# Designing a minibinder against a methionine sulfoxide reductase

The target is peptide-methionine (S)-S-oxide reductase from Flavobacteriaceae.

Target sequence: MSKLIKIGFGGGCHWCTEAVFQSLIGVEKVGQGYISTREAPEEFYEGVLVRYDPDSISLKTLIKVHISSHKSTSNHSMRSKYLSAVYTFDQKQFREVEKILKIFTSQTEDRLITRPIRIKDFKASRPEIINYYKTDPERPFCKTYIEPKLKILRNEFEEHFKKGIG

Starting binder: MKLTKKERKEAYDIVAAFLIMMADEDLVTGNKKKYKKVKKLLRLLGADFKLSPFQLDPEKSKNPSKKRLQKVKKTKEFVEDYKRRMQ

All structures and binding changes described here are computed predictions, not measurements.

## 1. Glu25→Lys

Binder Glu25, in helix 1, rests against target Tyr34 and hydrogen-bonds to it through the backbone, but lies near the like charge of target Glu46. With lysine here, the candidate outperforms the starting design in silico and becomes the parent, the design on which further replacements are made.

Lys25 keeps the Tyr34 contacts, forms a salt bridge with Glu46 and hydrogen-bonds to the backbone of target Phe44. The binder also shifts, adding a backbone hydrogen bond between its Met86 and target Cys13. Turning repulsion into attraction may help, though the shift could matter too.

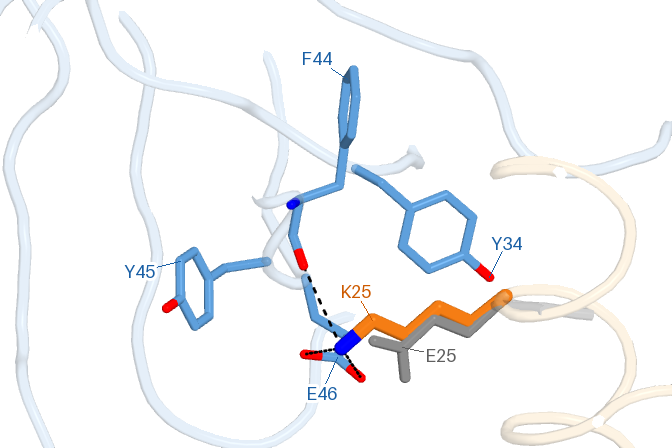
Glu25→Lys, with the old side chain in gray, the new one in orange, and target Tyr34, Phe44, Tyr45 and Glu46 in blue. The close-ups each come from a single predicted structure, whose polar contacts are dashed; only those that persist from model to model count as bonds in the text.

## 2. Ala17→Tyr and Arg85→Val

Ala17 in binder helix 1 sits against target Trp15 and Phe141, while Arg85 in helix 4 touches target Tyr82. The candidate scores far below the parent.

No reliable binding arrangement is predicted. Tyrosine may be too large for the space where alanine's methyl group meets two aromatic rings, but its effect cannot be separated here from the loss of arginine.

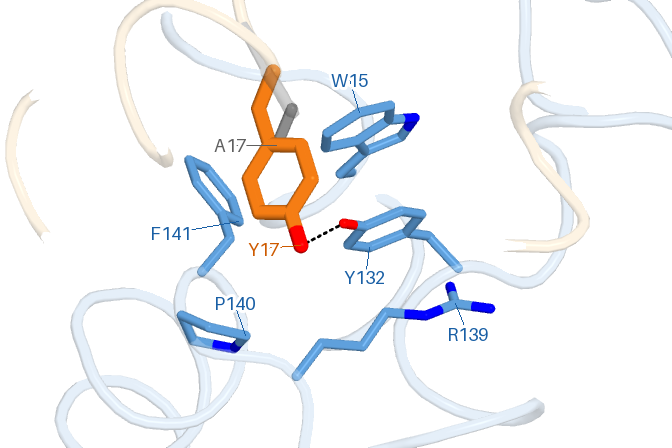
Ala17→Tyr, with target Trp15, Tyr132, Arg139, Pro140 and Phe141.

## 3. Ala17→Ile and Lys25→Val

These replacements alter the alanine facing target Trp15 and Phe141 and the lysine that engages target Tyr34, Phe44 and Glu46. The modelled interaction gets much weaker.

The binder's placement becomes uncertain. Isoleucine could crowd the aromatic rings, and valine cannot form a salt bridge. Both also branch close to the backbone, which tends to suit a helix poorly, so either could be responsible.

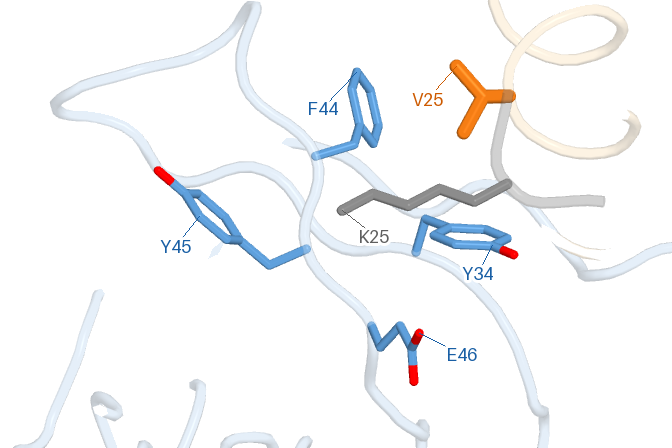
Lys25→Val, with target Tyr34, Phe44, Tyr45 and Glu46.

## 4. Asp24→His

Binder Asp24, in helix 1, hydrogen-bonds to target Tyr34 and the backbone of target Arg126. It also forms a salt bridge with that arginine and touches target Ser125 and Ile129. The histidine candidate underperforms in silico by a wide margin.

The prediction yields no dependable complex. A bulkier, mostly neutral ring probably cannot reproduce the polar network of a compact carboxylate.

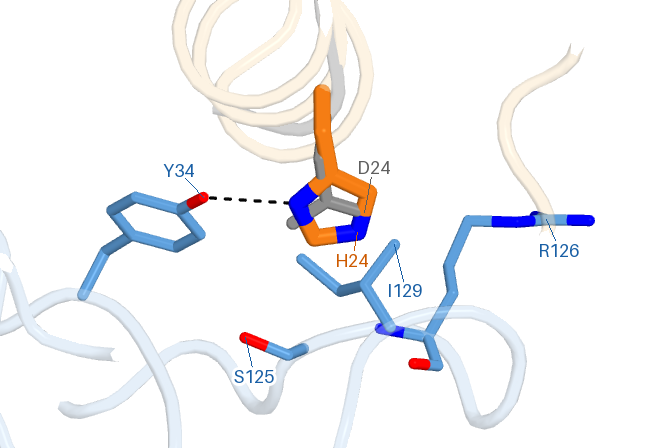
Asp24→His, with target Tyr34, Ser125, Arg126 and Ile129.

## 5. Phe49→Lys and Glu59→Ser

Phe49 and Glu59 are binder loop residues with no consistent target contact. The candidate scores above the parent, and both replacements are carried forward.

Neither new residue engages the target steadily, so the contacts do not explain the gain. A change in loop behavior or overall charge is possible, and neither replacement can be credited alone.

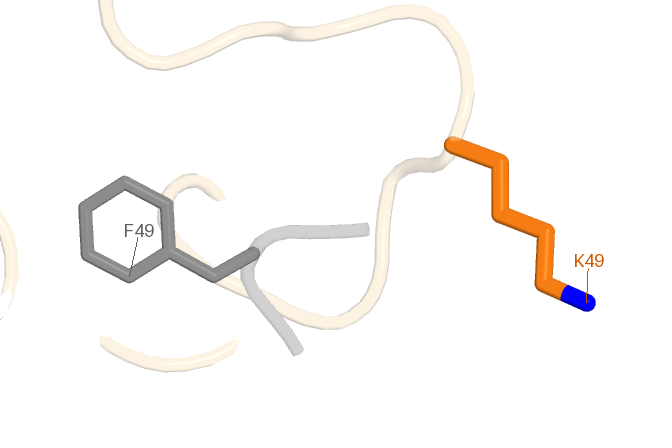
Phe49→Lys, with the old binder overlaid on the new pose and no target residue near enough to draw.

## 6. Asp13→Leu

Asp13, in binder helix 1, lies against target Pro140. With leucine in its place, the modelled interaction gets weaker.

Leu13 still touches Pro140. Elsewhere, binder Phe54 gains contact with target Glu128, while binder Lys25 loses its packing and salt bridge with target Glu46. Position 13 may prefer a polar or acidic side chain, since the added hydrophobic surface finds no new partner.

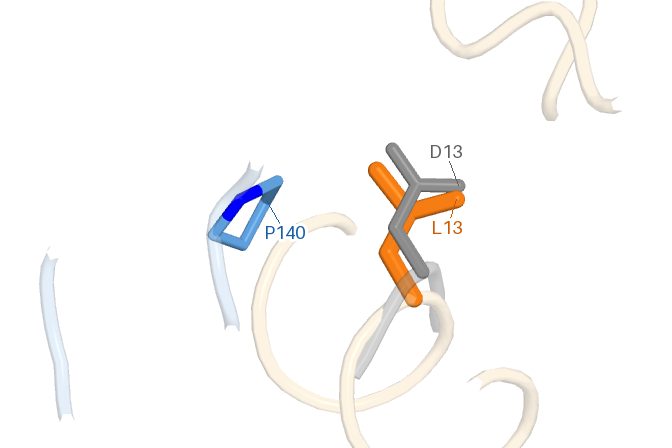
Asp13→Leu beside target Pro140.

## 7. Asp13→Glu and Gln70→Leu

Binder Asp13 again starts against target Pro140, and Gln70 in helix 3 has no regular partner on the target. The candidate scores about level with the parent and is not adopted.

Glu13 keeps the proline contact and adds a salt bridge to target Arg139, while Leu70 makes no lasting contact. Binder Lys25 again loses its bridge to target Glu46. One bridge may offset the other, or neither may contribute much.

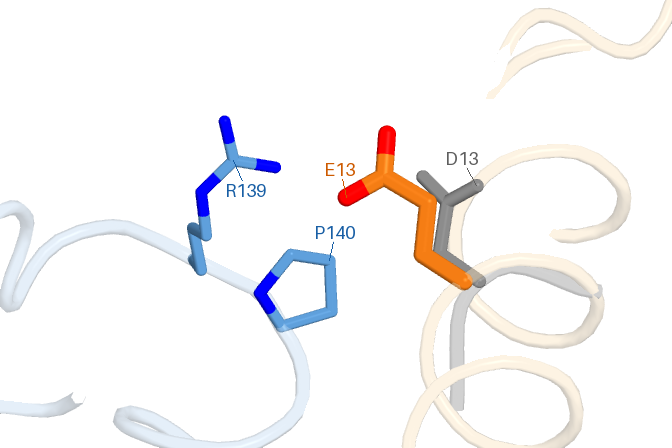
Asp13→Glu, with target Arg139 and Pro140.

## 8. Lys25→Tyr and Val28→Gly

In binder helix 1, Lys25 contacts target Tyr34, Phe44 and Glu46, and Val28 leans on target Tyr34 and Lys123. This pair heavily underperforms the parent in silico.

No trustworthy docking emerges. Tyrosine exchanges a flexible, charged chain for a bulky ring, while glycine removes packing surface and tends to loosen helices. Either could disturb the fit around target Tyr34.

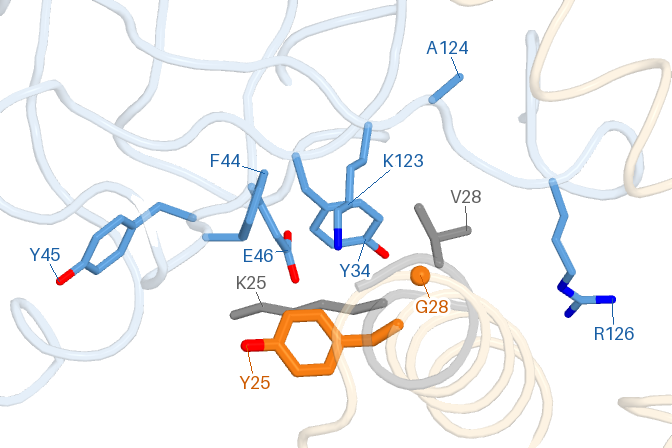
Lys25→Tyr and Val28→Gly, with target residues including Tyr34, Phe44, Glu46 and Lys123.

## 9. Leu27→Gln and Arg85→Met

Leu27 in binder helix 1 rests on target Arg126, while Arg85 in helix 4 now only grazes target Met78 and Tyr82. The candidate scores below the parent.

Gln27 adds a hydrogen bond to Arg126, and Met85 settles against target His76, Met78 and Tyr82. The binder moves, bringing its Phe18, Met21 and Lys25 against target Lys81, Glu46 and Phe44, respectively. However, binder Glu10, Asp13 and Ile14 all leave target Pro140. That loss plausibly outweighs the new contacts, though which replacement drives it is unknown.

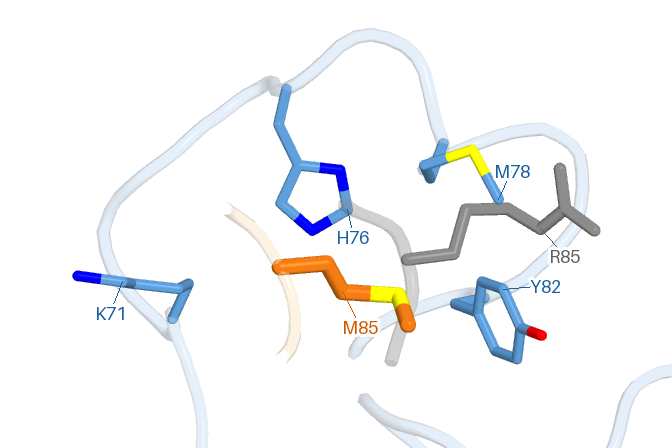
Arg85→Met, with target Lys71, His76, Met78 and Tyr82, and the old binder overlaid on the new pose.

## 10. Lys25→Glu and Pro64→Val

Binder Lys25, paired with target Glu46, returns to its starting identity, and Pro64, a loop residue without steady target contact, becomes valine. The modelled interaction is essentially unchanged, and the parent stays.

Glu25 retains the contacts with target Tyr34 but again sits near the negative Glu46, while binder Tyr82 gains contact with target Tyr145. Either Val64 compensates, or the charge at position 25 matters less in this parent than the first candidate suggests.

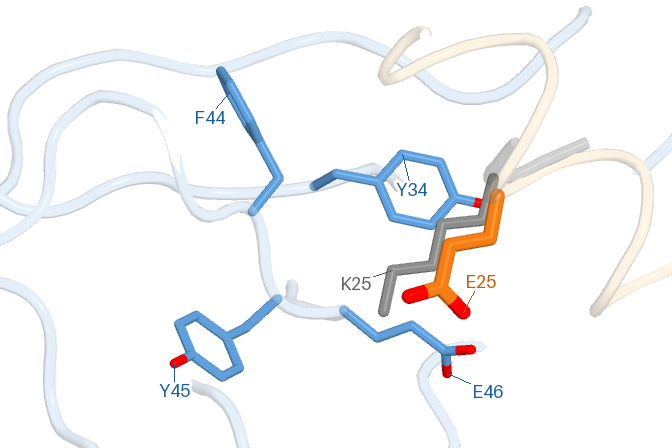
Lys25→Glu, with target Tyr34, Phe44, Tyr45 and Glu46.

## 11. Phe18→Leu and Leu27→Phe

Both positions are in binder helix 1, where Phe18 meets target Phe141 and Tyr145, and Leu27 meets target Arg126. Swapping the two side chains gives a candidate that scores far below the parent.

Its contacts are too uncertain to read. Leucine may cover the aromatic patch less well, or phenylalanine may fit poorly beside the arginine.

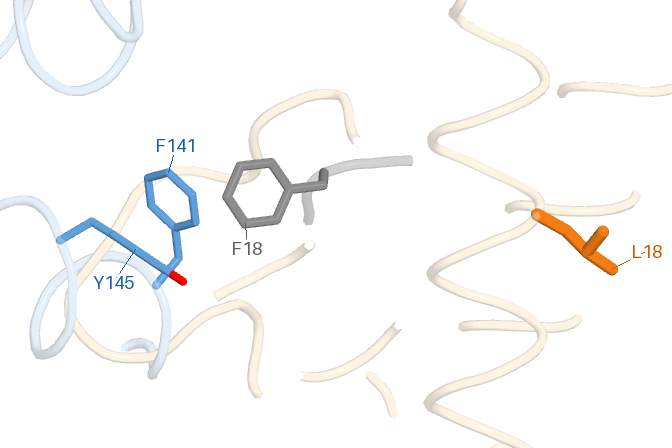
Phe18→Leu, with target Phe141 and Tyr145, and the candidate overlaid on the parent's pose.

## 12. Lys25→Ser and Val38→Ala

Binder Lys25 reaches target Tyr34, Phe44 and Glu46, whereas Val38 in helix 2 has no persistent target contact. The modelled interaction gets much weaker.

Ser25 keeps only the Tyr34 contacts, and Ala38 gains none. The binder shifts, and its Asp24 loses contact with target Ser125. Since glutamate is tolerated at position 25, length may matter more than charge there. Alternatively, Ala38 may weaken the binder's own packing.

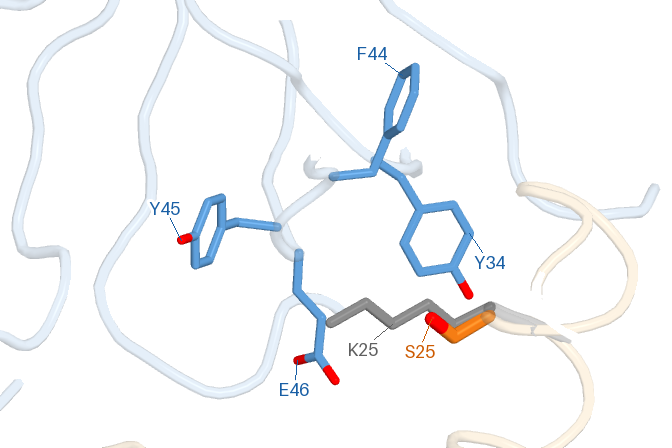
Lys25→Ser, with target Tyr34, Phe44, Tyr45 and Glu46.

## 13. Leu51→Gly

Leu51 lies in a binder loop and does not consistently touch the target. The glycine candidate underperforms in silico.

Gly51 makes no stable contact either, yet the binder's placement changes. Direct contacts do not account for the result; glycine may loosen a loop that helps support the binding face.

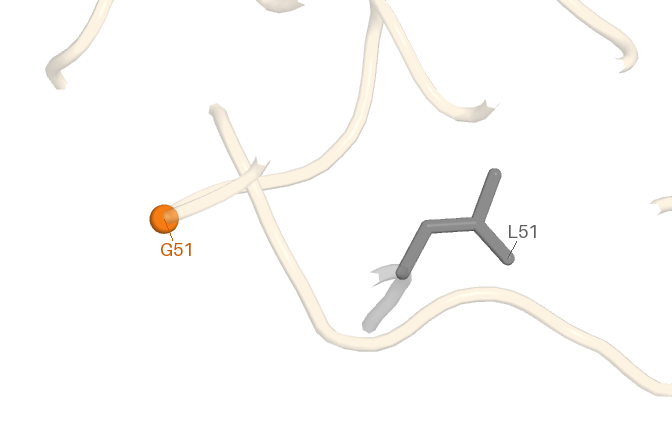
Leu51→Gly, with the old binder overlaid on the new pose and no target residue within drawing range.

## 14. Asp24→Lys

This replacement reverses the charge of binder Asp24, which bonds to target Tyr34 and Arg126 and nestles against Ser125 and Ile129. The candidate scores far below the parent.

The complex cannot be modelled with confidence. Lysine would put a positive charge near Arg126 and remove the carboxylate's hydrogen-bond acceptors. Together with the histidine result, this suggests a site suited to a short, acidic side chain.

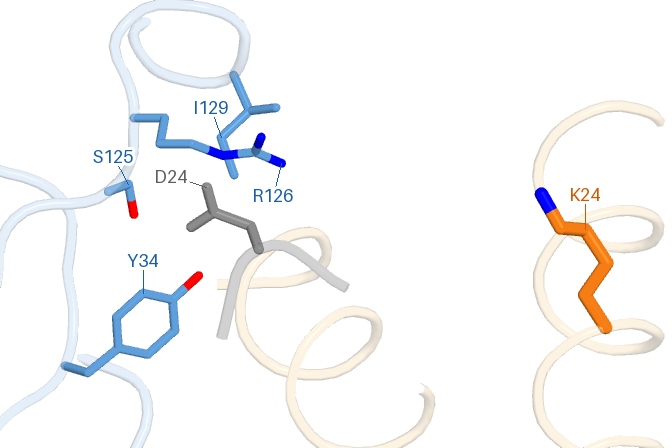
Asp24→Lys, with target Tyr34, Ser125, Arg126 and Ile129, and the candidate overlaid on the parent's pose.

## 15. Ala17→Tyr

Binder Ala17, tucked against target Trp15 and Phe141, now becomes tyrosine with no accompanying replacement. The modelled interaction gets far weaker.

No convincing binding mode remains. Tyrosine alone is therefore enough to cause a large loss, which supports the inference that the helix approaches these rings too closely to admit a large side chain.

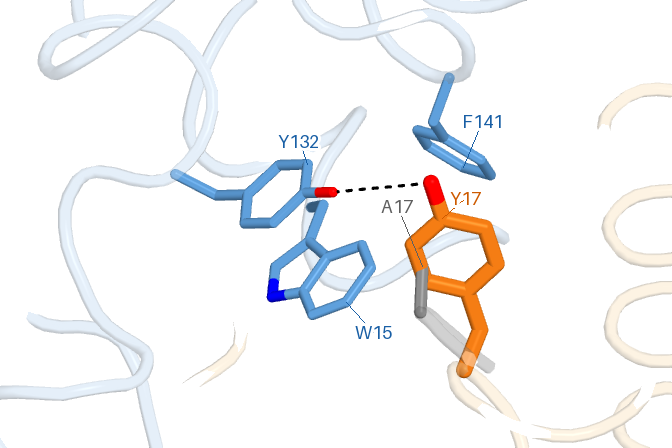
Ala17→Tyr, with target Trp15, Tyr132 and Phe141.

## 16. Gly46→Ser and Lys73→Ile

Binder Gly46 in helix 2 and Lys73 in helix 3 both lack steady contact with the target. The candidate outperforms the parent in silico and takes its place.

The new side chains also lack such contact, but binder Val28 and Phe54 now touch target Arg126. Serine may steady helix 2, or isoleucine may improve internal packing. The benefit appears indirect and cannot be assigned to either one.

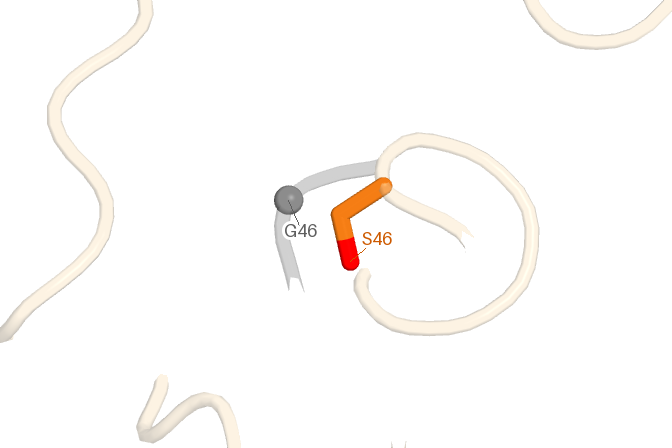
Gly46→Ser, with no target residue close enough to show.

## 17. Asp13→Glu and Met21→His

In binder helix 1, Asp13 touches target Pro140, and Met21 fits among target Cys13, His14, Trp15 and Phe141. The candidate scores far below the parent and is set aside.

The prediction leaves its position on the target unresolved. Glu13 is tolerated in candidate 7, making histidine the likelier cause, although it is not tested alone. A rigid, polar ring probably suits this largely hydrophobic site less well than flexible methionine.

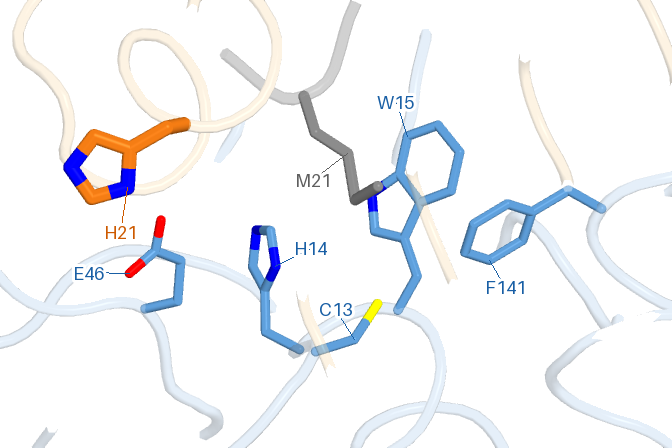
Met21→His, with target Cys13, His14, Trp15, Glu46 and Phe141, and the candidate overlaid on the parent's pose.

## The final design and what the predictions favor

Candidate 16 is the best overall and scores far above the starting design. It carries Glu25→Lys, Gly46→Ser, Phe49→Lys, Glu59→Ser and Lys73→Ile.

Final binder: MKLTKKERKEAYDIVAAFLIMMADKDLVTGNKKKYKKVKKLLRLLSADKKLSPFQLDPSKSKNPSKKRLQKVIKTKEFVEDYKRRMQ

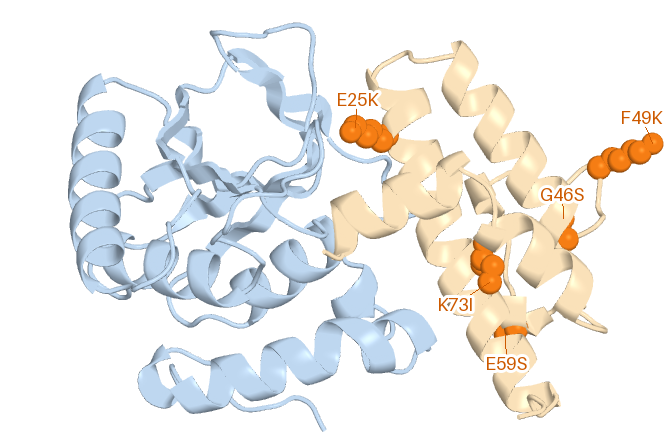
The final complex, with the target in pale blue, the binder in pale orange and side chains that differ from the start as orange spheres.

Helix 1 carries most of this confidently predicted interface. Binder Phe54 adds contacts with target Arg126 and Ile129. In helix 4, binder Arg84 and Arg85 form salt bridges with target Glu46, although binder Asp81 places a like charge nearby.

Along helix 1, the predictions favor keeping Glu10, Asp13 and Ile14 against target Pro140, with an acidic residue at position 13. They favor a small alanine at 17 against target Trp15 and Phe141, and aspartate at 24 to hydrogen-bond with target Tyr34 and Arg126. Lysine at 25 suits target Glu46, though its salt bridge appears dispensable. Paired replacements give more tentative support to an aromatic ring at 18, a flexible hydrophobic chain at 21, and aliphatic side chains at 27 and 28.

The predictions disfavor bulk at 17, histidine or lysine at 24, glycine at loop position 51, and new contacts gained at the expense of those with target Pro140. They favor preserving the helix 1 face while exploring positions outside the interface, where four of the five retained replacements lie.